The target is a bacterial spore coat protein U domain-containing protein.

Target sequence: MRRIAIALTGLALLTAPAFAETLERTVKANSRSAIGGFLSYEVDTCYAADIPDVKVRQSPAHGTIQILPHEQALSQDSRCPGKKVRGLAYVYTPQRGYKGADEVVLDVPWRSNDLNPPTTLTYTYRIRVE

Starting minibinder sequence: DVEIEIDGEPAEVLDEIPLPDGSTLYKVRTASGRELYVLEPSDDAESKHPTLIRFIDEVEVRTADLTLRLWVDSDGNLYAMLTDPNQ

Predicted complex (target, then binder):
């Protein structure tokens, strides 16, 4: 039997979301790879939330990045198994023959609800091409 | 089977919602009748501390492969956002 005990007054400090993240990715040389994406939905209905206008803050130095429409099926364990939700995929293509480090920085406009101020989530992808 | 206490009092589990990152979301009713969501992060998460999702709050779970972000809007609807490298 598992137990979870929570005190209401102490929890906000442990749960603050980050507005910036750095993610590590390894991709194959001479190949296109999805290095990330965006998927958002309402949990009870599984209806897709709005798709943000993602901006490239920093283009890769040794390749290209594309921000493309993408549908993803929710897992069989979810409330809506197999339901396709529209989102985005971030597709990186290294220059032919390149091996080594690269980097992409994306800005995702973000507003969780109408009572919160709008903000930007910044994602840095540190890429190793091998 | 899970027992949930909030401020030392048992809470009734109304729903158990598995999420795509392997986390579990519990809808609970407190002894005072308040309905809340308790997030139990996946075993793969960087932080495994259970978390309440309060009105207008946002919470985040990171794993090696993806980040899950959860929030409740002004109408009480719960949303999930995933940044997924396996697309």
């Amino acid at each position: 039997m598992r137990r979870i005990a929570i005190a209401l007054t102490g929890l906000a400090l442990l749960t603050a979301p980050a507005f910036a993240e750095t993610l590590e990715r390894t991709v194959k040389a001479n190949s296109r790879s999805a290095i990330g994406g965006f998927l958002s939905y309402e949990v009870d209905t599984c209806y897709a939330a709005d798709i943000p206008d993602v901006k490239v803050r920093q283009s890769p130095a040794h390749g290209t990045i594309q921000i493309l429409p993408h549908e993803q099926a929710l897992s069989q364990d979810s409330r809506c198994p197999g339901k396709k939700v529209r989102g985005l995929a971030y597709v990186y293509t290294p220059q032919r023959g390149y091996k080594g480090a690269d980097e992409v920085v994306l800005d995702v406009p973000w507003r969780s609800n109408d009572l919160n101020p709008p903000t930007t989530l910044t994602y840095t992808y540190r890429i190793r091409v091998e | 089977d899970v027992e949930i206490e909030i401020d030392g009092e048992p809470a009734e589990v109304l729903d158990e919602i598995p999420l795509p990152d392997g986390s579990t979301l519990y809808k609970v009713r407190t002894a005072s009748g308040r309905e809340l969501y308790v997030l139990e992060p996946s075993d793969d998460a960087e932080s495994k501390h259970p978390t309440l999702i309060r009105f207008i709050d946002e919470v985040e779970v990171r794993t090696a492969d993806l980040t899950l972000r959860l929030w409740v809007d002004s109408d009480g609807n719960l949303y999930a956002m995933l940044t997924d490298p396996n697309q």

All structures and binding effects described here are computed predictions, not experimental measurements.

The first variant carries T67V and Y79E. In the starting design, the initial incumbent, binder T67 hydrogen-bonds to target E21, and binder Y79 rests against target E42 and A49. For this variant, we'd expect binding to be weaker than the incumbent's. No reliable complex emerges, but valine cannot keep the side-chain hydrogen bond, and glutamate may repel target E42.

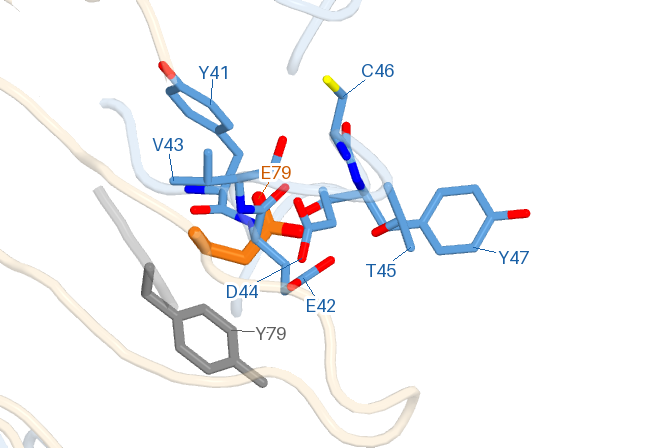
Y79E near target Y41, E42 and V43, overlaid on the incumbent's pose, with the old side chain gray, the new one orange and target residues blue. Only one of the repeated predictions is pictured each time, with dashes for its possible hydrogen bonds; some don't hold up in repeat predictions, and the text doesn't count them.

Y79F alone removes the hydroxyl from the ring that touches target E42 and A49. For binding to the target, it is predicted to be detrimental. The binder's placement becomes uncertain, and the original contacts do not explain why the hydroxyl would matter in this background.

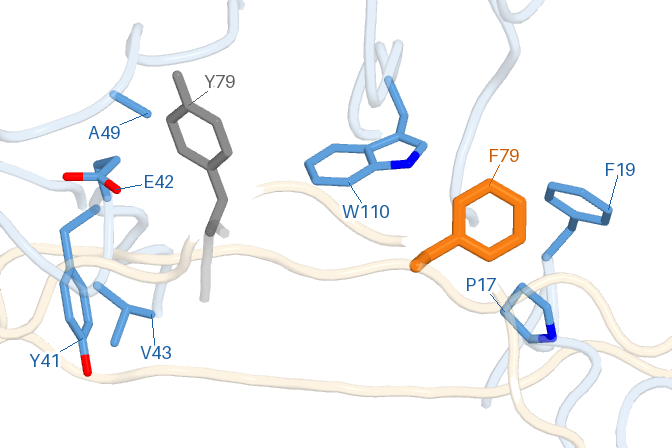
Y79F overlaid on the incumbent's pose, near target Y41, E42 and A49.

P20E replaces a loop proline that only grazes target Y41. Carrying P20E, the binder forms a predicted interaction stronger than the incumbent's, and the mutation is kept. Binder E20 lies against target L74 and S75 and hydrogen-bonds to both the backbone and side chain of S75. These additions probably outweigh the hydrogen bonds lost at binder I56 and E60.

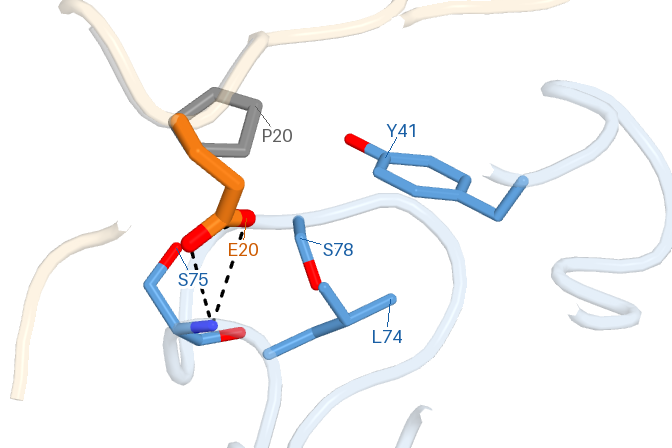
P20E with target Y41, L74 and S75.

P50I changes a loop proline that contacts target I4 and I6. The modelled interaction loses much strength against the incumbent, and no dependable pose is found. Since isoleucine is also nonpolar, the loop may need proline's compact shape or backbone constraint.

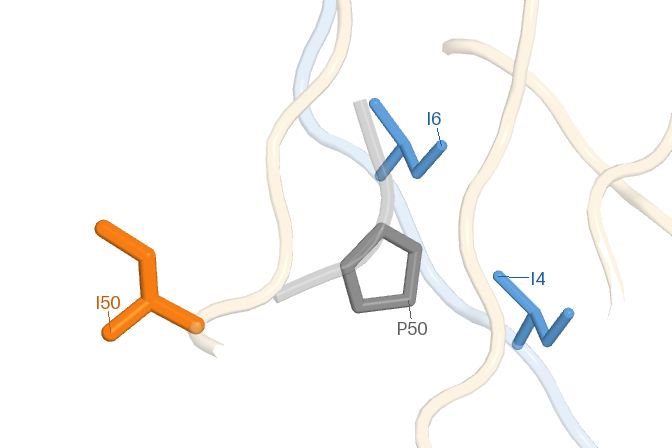
P50I overlaid on the incumbent's pose, beside target I4 and I6.

E5T and P18R alter the binder's first and second strands. Binder E5 pairs through its backbone with target I4 and I6 and touches A5, while binder P18 touches target D77. The predicted binding verdict is favorable, and both mutations are carried forward. Binder T5 keeps the pairing without the A5 contact, and R18 adds a salt bridge to target D77. That charge pair is a plausible cause, although neither mutation is tested alone.

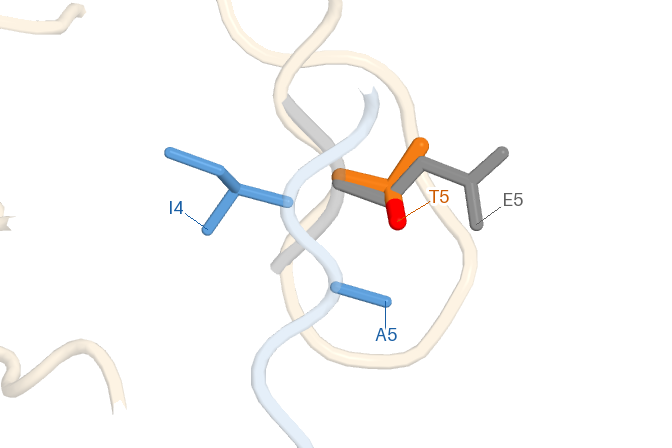
E5T with target I4 and A5.

L78A shortens a seventh-strand residue that meets target V43 through both backbone hydrogen bonding and side-chain packing. In this variant, the bond with the target is expected to be far weaker than in the incumbent. The complex cannot be placed reliably. Alanine has the same backbone groups, so the loss probably reflects leucine's missing nonpolar bulk.

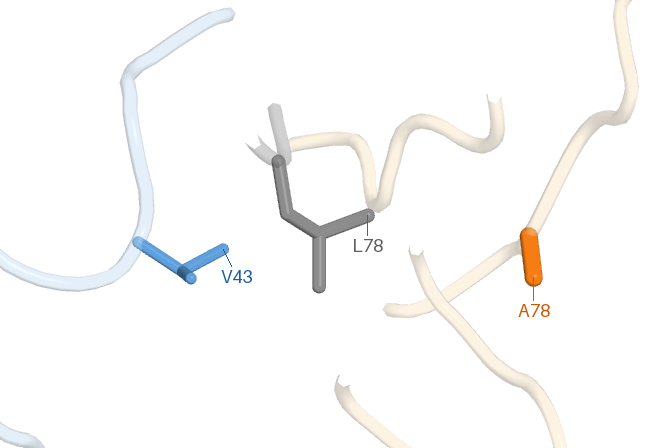
L78A overlaid on the incumbent's pose, beside target V43.

I4F, Y26D and Q87I come together. Binder Y26 hydrogen-bonds to target R2 and lies against target I4, while binder I4 and Q87 merely brush target I4 and A34, respectively. We'd expect weaker binding than the incumbent's. None of the new residues holds a steady contact, and binder D1 and V2 lose their contacts with target R2. Removing the tyrosine may loosen the hold on the target's N-terminus, though the other mutations could contribute.

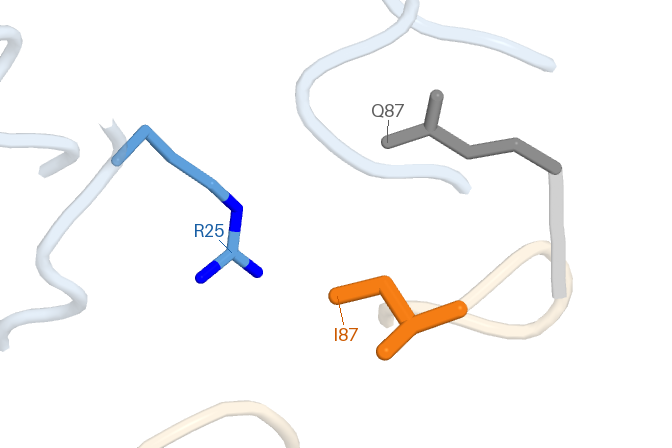
Q87I near target R25, with the earlier binder overlaid on the variant's pose.

The next variant combines E20D, L52R and E60V. Binder E20 engages target L74 and S75, binder L52 touches target I6 and L8, and binder E60 sits near the like-charged target E21. For binding, the set is predicted to be strongly detrimental, and it yields no trustworthy pose. Aspartate may fall short of target S75, or arginine may suit the nonpolar patch poorly.

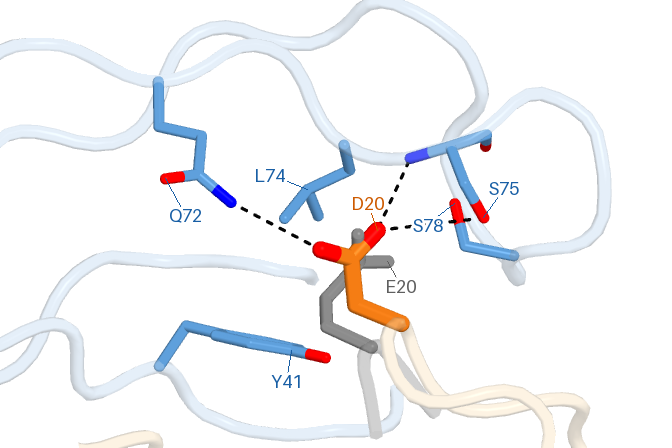
E20D with target Y41, L74 and S75.

L52V, N77K, M81S and D84N are introduced together. Binder L52 contacts target I6 and L8, N77 contacts target E42, M81 contacts target F38, S40 and W110, and D84 forms a salt bridge with target R25. Carrying these mutations, the binder forms a stronger modelled interaction and becomes the incumbent. Binder V52 and K77 keep their partners, while S81 retains only target W110. Binder N84 trades the salt bridge for backbone pairing with target G37, a hydrogen bond to Y125 and packing against L23 and Y123. This extension of the strand pairing may help, but its share is not isolated.

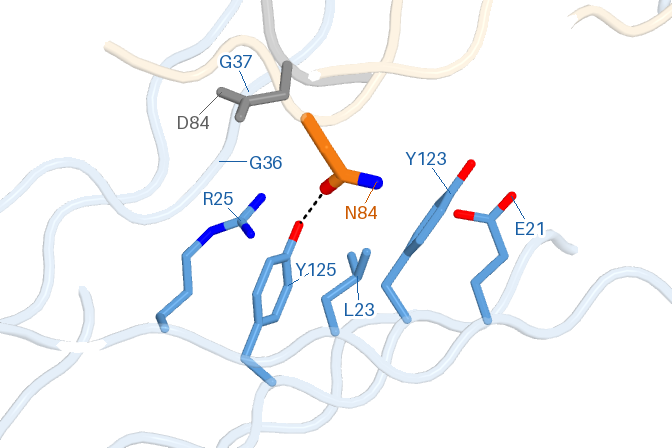
D84N with target L23, R25, G37, Y123 and Y125.

R18A, L78G and L82Y change the arginine paired with target D77 and the leucines lying along target V43 and L39. The computed interaction loses strength against the incumbent. Backbone pairing survives and binder Y82 also reaches target Y41, but the lost salt bridge and the missing side chain at position 78 probably cost more.

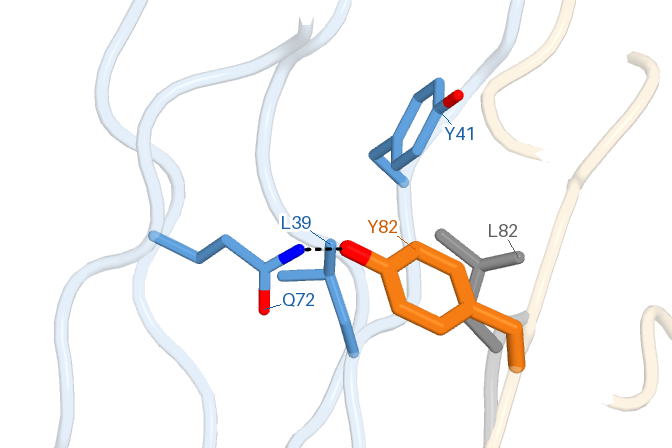
L82Y with target L39, Y41 and Q72.

E20F, R34Y and K77M replace three charged binder residues: E20 hydrogen-bonds to target S75, R34 skims target L8, and K77 touches target E42. The predicted verdict is strongly unfavorable, with no reliable binding geometry. Phenylalanine cannot reproduce glutamate's hydrogen bonds, which is one possible cause among the three changes.

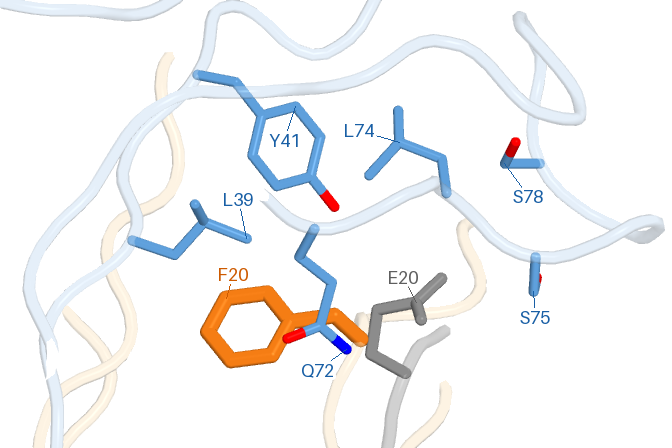
E20F with target Y41, L74 and S75.

D7E, T83F and N86F follow. Binder D7 pairs with target I6 and contacts A7 and L8. Binder T83 touches target F38 and hydrogen-bonds to Y123, while binder N86 hardly reaches target R25. In this variant, the bond with the target is modelled as stronger than in the incumbent, and all three mutations are kept. Binder E7 preserves the pairing, F83 settles against target F38, W110, L121 and Y123, and F86 meets target G37, H70, Q72 and A89. The surface covered by the two rings is the likely source of the gain.

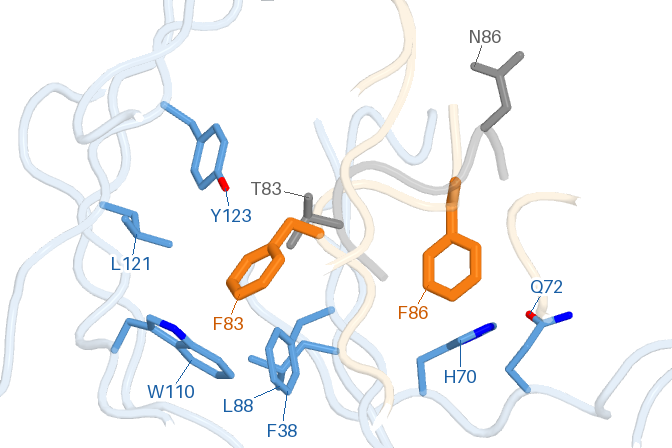
N86F and T83F with target F38, H70, Q72, W110, L121 and Y123.

Another variant combines D1S, L78A, Y79F and S81M. Binder D1 pairs with target R2, L78 with target V43, Y79 contacts target Y41, E42 and A49, and S81 meets target S40 and W110. We'd expect binding to be far weaker than the incumbent's. Binder S1 and F79 keep their contacts, M81 exchanges a hydrogen bond to target S40 for contact with F38, and A78 retains only backbone pairing. L78A is the leading suspect, given its effect alone.

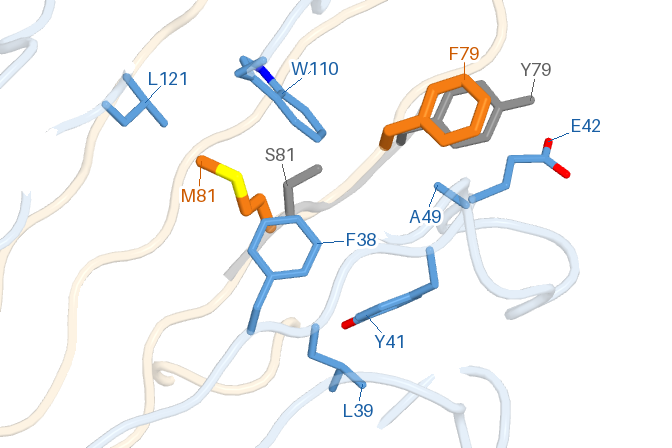
S81M and Y79F with target F38, Y41, E42, A49 and W110.

E3D, I17V, E40Y and D73P are made together. Binder E3 pairs with the target's N-terminal strand and forms a salt bridge with its R3, as binder E40 does with target R2. Binder I17 contacts target V43 and R79, and D73 grazes target N113. The combination is predicted to be detrimental to binding. Binder D3 and Y40 have no stable partners, V17 keeps only target R79, and P73 brushes target D114. Backbone bonds also disappear at binder D1 and T5, suggesting that the strand pairing frays without the salt bridges.

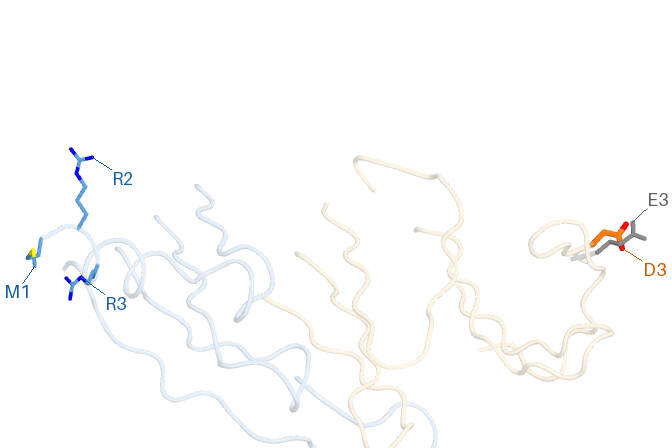
E3D with target M1, R2 and R3.

D1S and I4V alter binder D1, whose backbone bonds to target R2, and binder I4, which scarcely meets target I4. Carrying both, the binder forms a predicted interaction that roughly matches the incumbent's, and the incumbent stays. Binder S1 keeps the backbone bond and V4 remains peripheral, so neither original side chain appears essential.

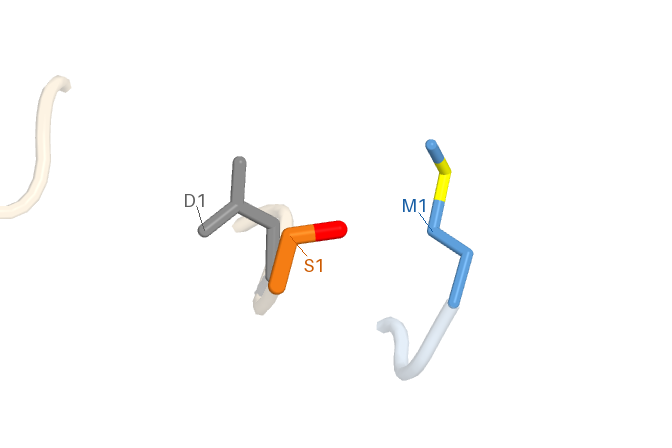
D1S with target M1.

I56G, L66M and Y79F come next. Binder I56 leans on target L115, L66 has no steady target contact, and Y79 touches target Y41, E42 and A49. The modelled interaction gains strength over the incumbent, and the mutations are kept. The backbone of binder G56 hydrogen-bonds to target N116, and neighboring binder F55 takes over the contact with target L115. Binder M66 still has no steady partner, and F79 keeps the ring's contacts. Glycine may let the loop settle differently, but no single mutation can be credited. Y79F, unfavorable alone in the starting design, may be tolerated or offset here.

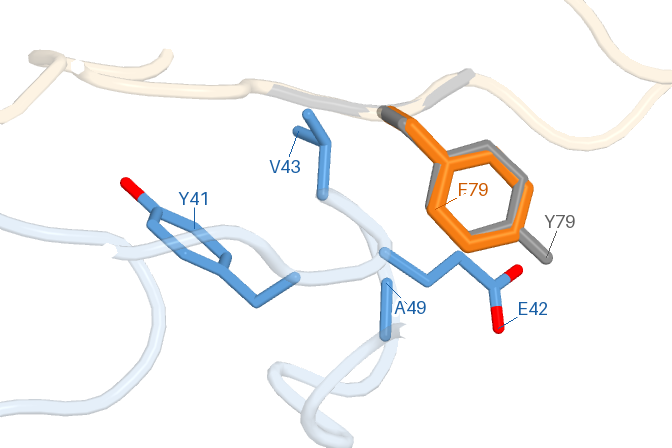
Y79F with target Y41, E42, V43 and A49.

This variant is the best design overall, with a confidently modelled interface and predicted binding far stronger than the starting design's. It carries E5T, D7E, P18R, P20E, L52V, I56G, L66M, N77K, Y79F, M81S, T83F, D84N and N86F.

Final sequence: DVEITIEGEPAEVLDEIRLEDGSTLYKVRTASGRELYVLEPSDDAESKHPTVIRFGDEVEVRTADMTLRLWVDSDGKLFASLFNPFQ

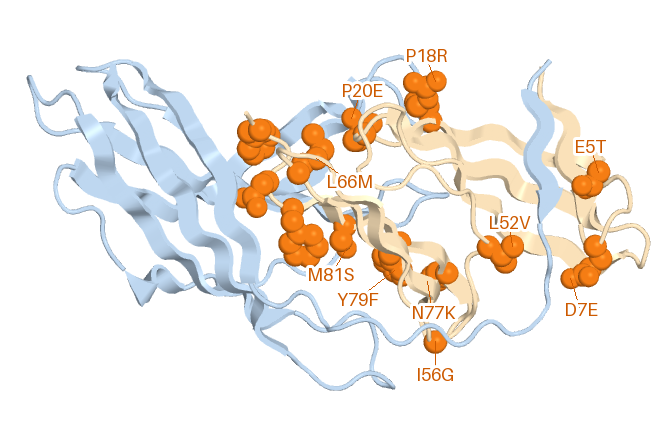
The final complex, with the target pale blue, the binder pale orange and side chains that differ from the start as orange spheres.

The predictions favor a binder that pairs backbones with the target in two places: its first strand along target R2 to I6, and its residues 78 to 84 along target V43 to G37. Nonpolar side chains support both. The clearest preferences are leucine at binder 78, against target V43, and proline at binder 50, against target I4. With support only from combined mutations, the predictions also favor phenylalanine at 83 for the target patch of F38, W110, L121 and Y123, phenylalanine at 86 near target H70, and asparagine at 84. Binder position 79 keeps an aromatic ring, with the value of its hydroxyl possibly depending on context.

Around this core, the favored polar residues are glutamate at binder 20 for target S75 and, less certainly, arginine at 18 for target D77 and glutamates at 3 and 40 for target R3 and R2. The predictions disfavor shrinking binder L78 or exchanging P50 for isoleucine. They also disfavor combinations that replace binder E20, remove those salt bridges, or put charges at binder positions 26, 52 or 79, which pack against the target.